Mutations in a minibinder against a bacterial CapA domain protein

The target is a bacterial capsule synthesis protein CapA domain-containing protein.

Target sequence: MNVDVKEIAESVTLSLCGDVMMGRGVDQILPHTSSPELYEPYVRDARDYVGLAEHANGTISRHVSFDYIWGAALEELERFQPEIRLINLETAITRHDTPWPNKGINYRMHPNNAPCLTAAGIQCCALANNHVLDWHYGGLKETLTTLEDNGIAYSGAANTLADASRPAKLPLTGGGRMLVWSFGLADSGIPPEWRAKTSRAGVYLLDSESEEDVEALAQRITAEKHNGDIALISVHWGGNWGYEIPADHRYLAQRLIDAGADIIHGHSSHHPKGMELYHGKPILYGCGDLINDYEGISGHETFHADLALMFFCRWQLDRNEPAALWMTPLRRRRFTLEYASEDEARWLQETLNQVNGPESPTLTMDGDHRLHWLG

Starting binder, the first reference: KKLRFIEFLFLKLVIDPKDGRVDGFTEEKLPEVLEELKKDMDVTDEEYEEVKGALEELLGYQQ

Here is the predicted structure of the unmutated complex.
């Protein structure tokens, strides 16, 4: 590759996905199952979550290959060849048997199933969420070690606040870096006790009403970012359902972009939420679930929670802005991902256009039913 | 088997599978849910008591 200094590689493609929950029912279909024991009063055996899914959508094989859960997502990753593949990892990866007490729901995946992540080429996991300490400090430490042993970067949870608040740093082909900070807000259900401290393991937890917390992150971004860097902020915030965007979330996202953030990668809702373009920078308020074991569970049908989106962004390095942003609609079925139907993709298009409002770029659908927001 | 009762509980209580949150299920609503269980689900006495115990534990868990 022989290029003029002025014509250094001009763009990079990013894959930015929301919640990946590989524990409980999903763990039970993988080659290396954890104990199925659960502490939920209504479901005491993780295999019952597999049963719910089978009752709705048919038989699910056991001891599936590590790539099974990704399904059509692998085809999309092959098609677009993103240089960076980021998820929010909402599952402790551990053999530890001490759950965080009084949590009610405690996700884990057996560490020998970690090849699920490498099967999709996942390079970075955001960890500041309400499940990373489900198996206490021992579970967190094993999760971090497992990611490291598999060559996967992470941020947002660590053995100290200094480490939890440090960005993951991923080299880009053009010579810059992808910087990934990960933090959470308490409104996503992160217990206050999970806050990392100088000498306490935990999550990078911010209080959006604390000027000290917000300023500290803003200053970390400003101090760390160099020319050629893409600064991504992965944030676990808000409730599980609903399209309303709290005013403090909008303020926080915009404040962080003013400090040098380029992309806000929001998650916590089970479904996609609205998007905003602020000073040319994308804010994704909720990427939704990509992988979970909630199949066959009633009660929230108006959100079409079986639908998922993969987000792709082509980032223009010389202008430090998105050249394109598009989404692939998928459907969870039998604990894997299928392409959504045209009607399902249209529902997502119409819903997001409505919640984004008339001042947002319009989502359009292409001939393969992908949704284009930018470019 | 227990699956049909699990499906009933998720439907009637709208339990969030991520955090176990249950909107609107209170001690006052327990008799209504139990009546619906008896009426609609063709339960044995043993099955009824098992589901009732789970509901009572869930009420204690939410408090």

Every binding outcome here is computed from the interface of a predicted structure, and nothing is measured.

1. G20P replaces a binder loop glycine that only grazes target Y42 and I105. This variant is predicted to bind far worse, and the reference stands. It cannot be placed reliably on the target, so its contacts are unknown. Glycine allows backbone angles that the proline ring forbids, and the loop may need that freedom.

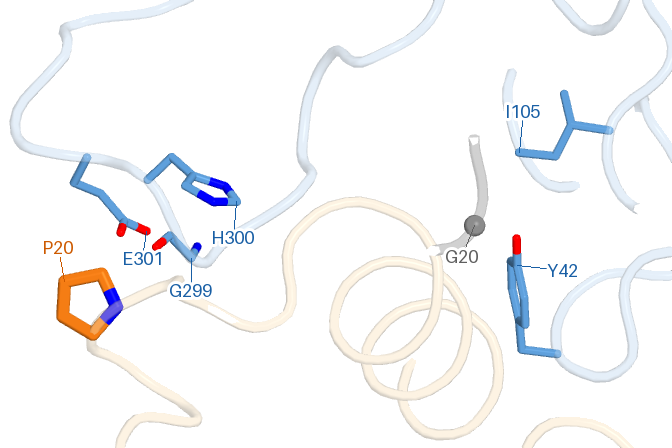
G20P laid onto the reference pose near target Y42, I105 and G299 to E301, with the old residue gray, the new one orange and target residues blue. Dashes in these pictures mark polar contacts in a single prediction; the text counts only contacts that most of the models share.

2. V14Q and D19L alter the same binder loop, where V14 rests against target G299 and H300 and binder D19 hydrogen-bonds to target N240. In the prediction, the pair seems to hurt binding, and neither mutation is kept. No dependable pose emerges. A leucine side chain cannot make the bond to N240, which is a plausible cause, but the two effects cannot be separated.

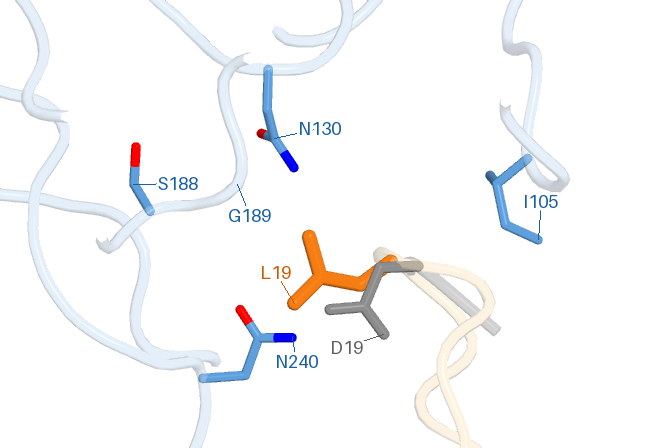
Binder D19L with target I105, N130, S188, G189 and N240.

3. E7S shortens a glutamate in binder helix 1 that lies against target L52 and hydrogen-bonds to target H55. The computed result is a loss of binding relative to the reference, so E7 stays. The variant's position on the target is uncertain, but serine is probably too short to reach this target helix.

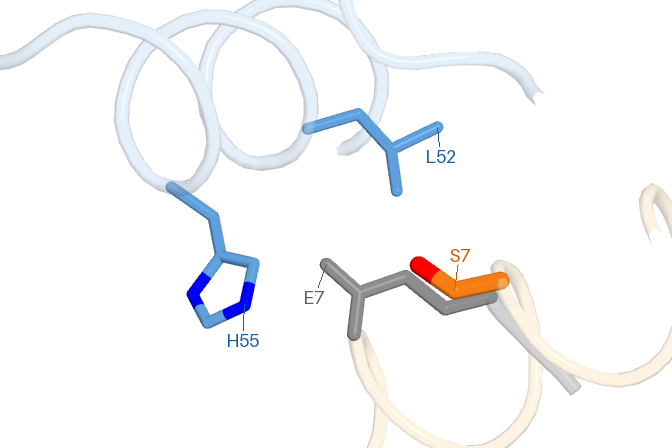
E7S beside target L52 and H55.

4. V14K puts a long, positively charged side chain in place of the loop valine that contacts target G299 and H300. With V14K in place, the binder is predicted to outbind the reference by a wide margin, and it becomes the new reference. K14 keeps only the G299 contact, and binder K18 loses its salt bridge to target D19. These contacts do not explain the gain. Lysine's charge may suit the site, or the loop may settle more easily without a β-branched residue.

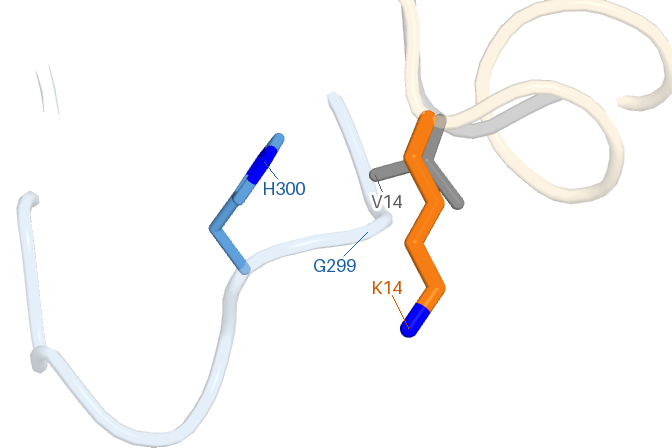
V14K beside target G299 and H300.

5. K18R changes a binder loop lysine with many target partners: it forms a salt bridge with E90, hydrogen-bonds to H131, H236 and the S268 backbone, and lies against H131, H270 and Y294. The mutation is predicted to be unfavorable for binding and is dropped. Arginine adds salt bridges to target D19 and D289 and packing against target E90 and Y107, but loses the H236 bond. Its broad guanidinium group may fit this pocket less well than lysine's compact amine. Extra salt bridges do not guarantee a better design.

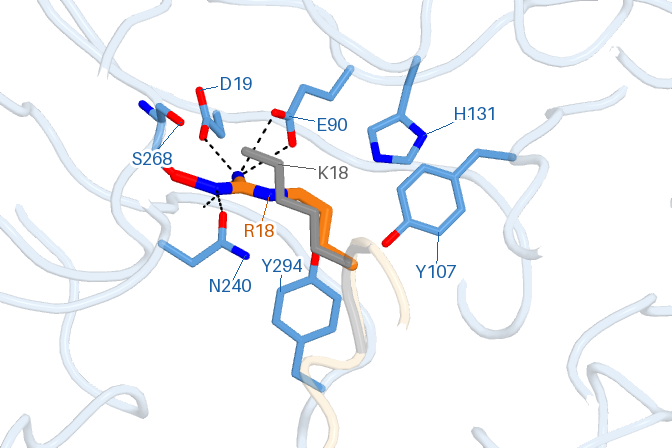
K18R among target D19, E90, Y107, H131, S268 and Y294.

6. K1M replaces the binder's first residue, which has no stable contact with the target. Modelled binding rises, and this variant becomes the reference. M1 only brushes target P41, Y42 and D48. Elsewhere, binder F10 gains contact with target L52, while binder K2 loses a salt bridge to target D48. The benefit may therefore be indirect, arising from a small shift in how helix 1 sits.

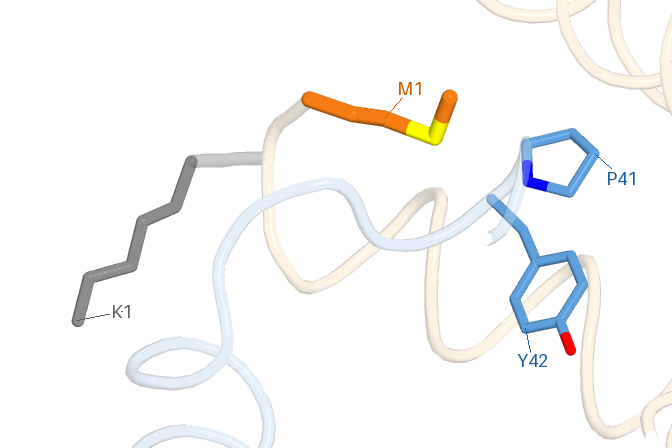
K1M near target P41 and Y42, with the earlier binder laid onto the new pose.

7. L3A trims a leucine in binder helix 1 that covers target D48, G51 and L52. The L3A variant is expected to bind the target worse, so leucine is retained. Alanine scarcely reaches L52, and binder F10 loses contact with target V43 and L52, although binder K18 regains its salt bridge to target D19. Leucine's bulk probably both fills the space over G51, which has no side chain, and helps seat the rest of helix 1.

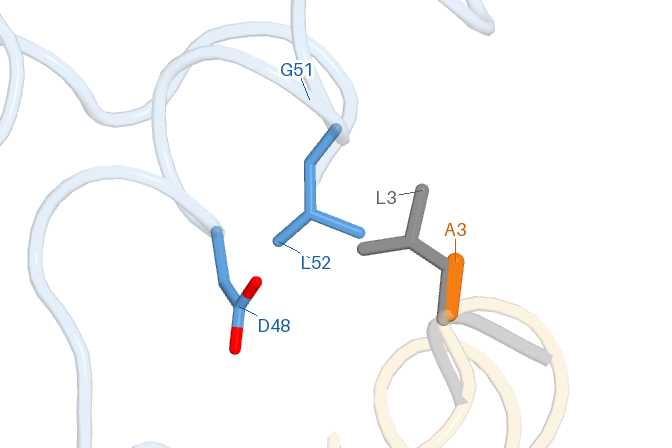
L3A facing target D48, G51 and L52.

8. P31E and Y61M come together. P31, in binder helix 2, makes no lasting target contact, while Y61, in helix 3, leans on target P41. The pair seems to help predicted binding, and both mutations enter the reference. E31 also lacks a lasting contact, M61 still meets P41, and binder L58 loses its contact with that proline. The contacts offer no clear explanation, and neither mutation can take the credit alone.

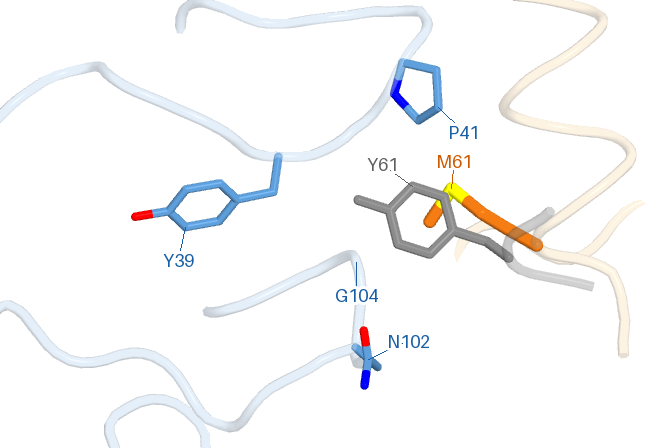
Y61M with target Y39, P41, N102 and G104.

9. E7Q removes the charge from the binder glutamate that touches target L52 and H55 and hydrogen-bonds to the latter. The computed result is parity with the reference, which keeps E7. Glutamine preserves the L52 contact and the hydrogen bond, though it no longer packs against H55. Read alongside E7S, this suggests that reach matters more than charge at this position.

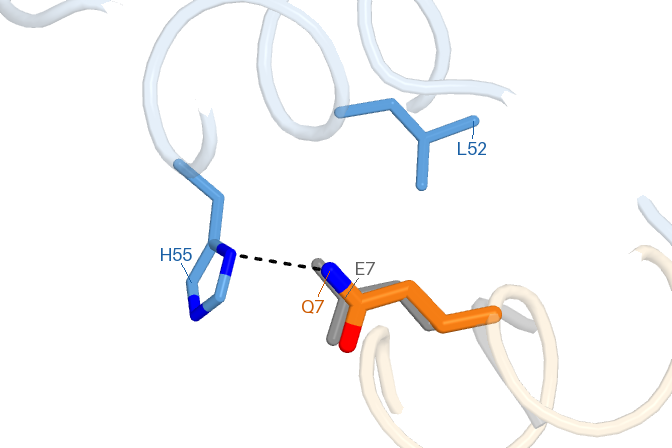
E7Q beside target L52 and H55.

10. F10I and D19P change a helix 1 phenylalanine nestled among target Y42, Y49, L52 and I297, and the binder loop aspartate that bonds to target N240. With both in place, the binder is predicted to fall far short of the reference, and they are discarded. No reliable pose is found. Isoleucine may fail to fill the ring's hydrophobic pocket, while proline would remove the side-chain hydrogen bond and constrain the loop. Either or both could be responsible.

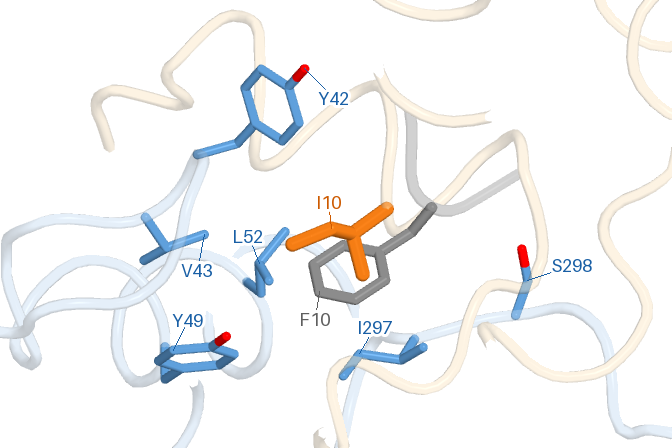
F10I among target Y42, V43, Y49, L52, I297 and S298.

11. E7Q is now paired with K14R. In the reference, binder E7 engages target L52 and H55, and binder K14 touches target G299. The combination is predicted to be neutral for binding and is not adopted. Q7 here keeps only the L52 contact, while R14 lies against G299 and H300 and hydrogen-bonds to the G299 backbone. Position 14 seems to accept either long, positive side chain, and the H55 bond may be dispensable, although a gain and a loss could be cancelling.

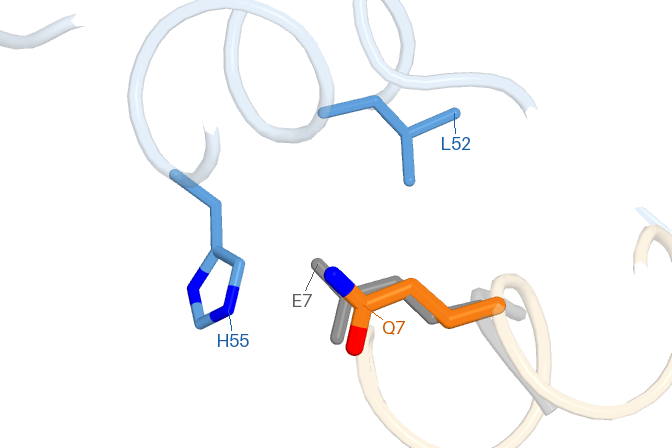
E7Q, from the double variant, with target L52 and H55.

12. L3I and L11K replace two leucines of binder helix 1, the first resting on target G51, L52 and H55 and the second on target S298. Modelled binding holds steady, and the reference is unchanged. I3 keeps those partners and adds target D48, whereas K11 only skims S298. Isoleucine probably supplies the hydrophobic bulk that alanine lacks, and close packing at position 11 appears less important.

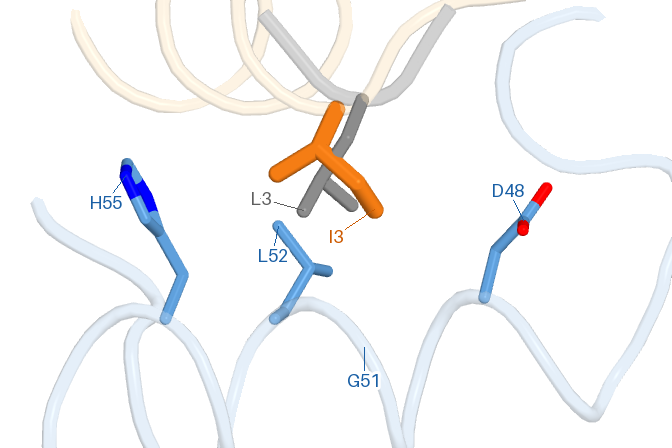
L3I facing target D48, G51, L52 and H55.

13. A54Y and M61T enlarge one residue of binder helix 3 and shorten another, both of which contact target P41. This variant is predicted to bind far worse and is set aside. Y54 meets target P41 and R44, while T61 hardly reaches P41. Binder M1 and L58 gain contacts with target Y42 and P41, respectively. Despite the added contacts, tyrosine may crowd the site, or the short, β-branched threonine may weaken the helix end and its packing. Neither is tested alone.

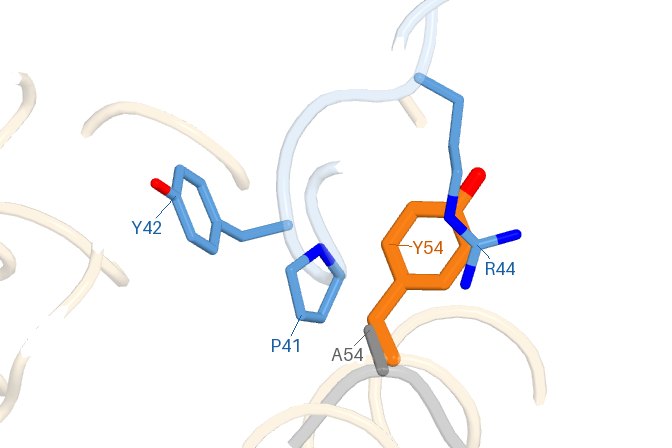
A54Y near target P41, Y42 and R44.

14. E57D shortens a glutamate in binder helix 3 that touches target P41 and forms a salt bridge with target R44. The mutation seems binding-neutral in the prediction, and E57 remains. Aspartate keeps the P41 contact but loses the salt bridge, which suggests that this charge pair contributes little, as is common where water can compete.

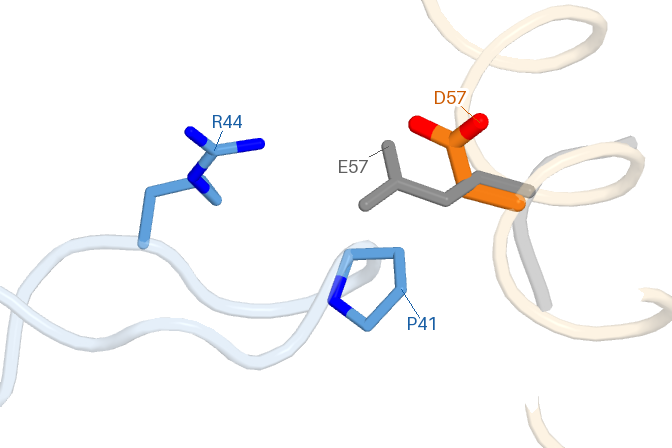
E57D beside target P41 and R44.

15. L58F places an aromatic ring where a leucine of binder helix 3 meets target Y42. Computed binding is on a par with the reference, so L58 stays. Phenylalanine contacts target P41 as well as Y42. There appears to be room for a larger hydrophobic side chain, but no reward for it.

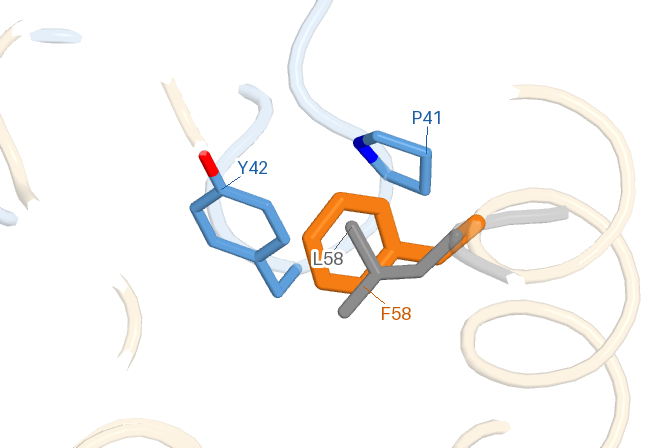
L58F beside target P41 and Y42.

The best design overall is variant 8, which carries K1M, V14K, P31E and Y61M. It is predicted to bind far better than the starting binder, and its interface is modelled with confidence.

Final sequence: MKLRFIEFLFLKLKIDPKDGRVDGFTEEKLEEVLEELKKDMDVTDEEYEEVKGALEELLGMQQ

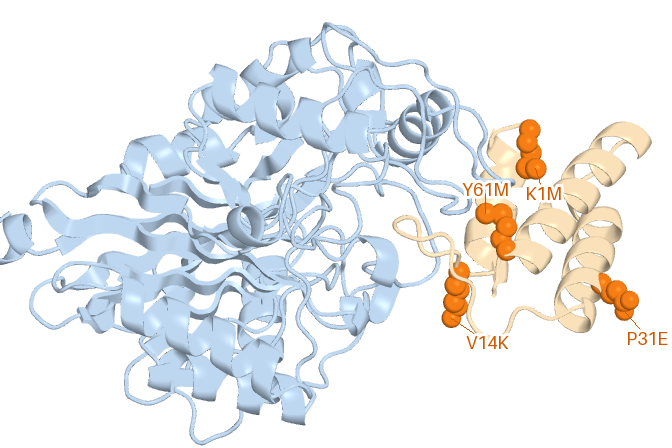
The final complex, with the target pale blue, the binder pale orange and the side chains that differ from the start as orange spheres.

Against this target, the predictions favor a binder loop that makes many polar contacts. Binder D16 hydrogen-bonds to target N240, W241 and H270, and the backbone of binder P17 bonds to target R24 and Y107, though neither position is varied. Lysine is preferred to arginine at position 18, facing target E90. At position 14, lysine is strongly favored over valine, and arginine appears acceptable. Keeping binder D19 and G20 is prudent, since every variant that replaces either fares worse, especially those with proline, although D19 is never changed alone.

On binder helix 1, the predictions favor a bulky aliphatic residue at position 3 and glutamate or glutamine at position 7, both reaching target L52. Short side chains are best avoided at these sites. Binder F10 occupies a hydrophobic pocket and is probably worth preserving, and methionine does better than lysine at position 1. Helix 3 covers target P41 and Y42 and tolerates either acidic residue at 57 and leucine or phenylalanine at 58. There the predictions favor a small A54 with a flexible, hydrophobic M61, and disfavor combining tyrosine at 54 with threonine at 61.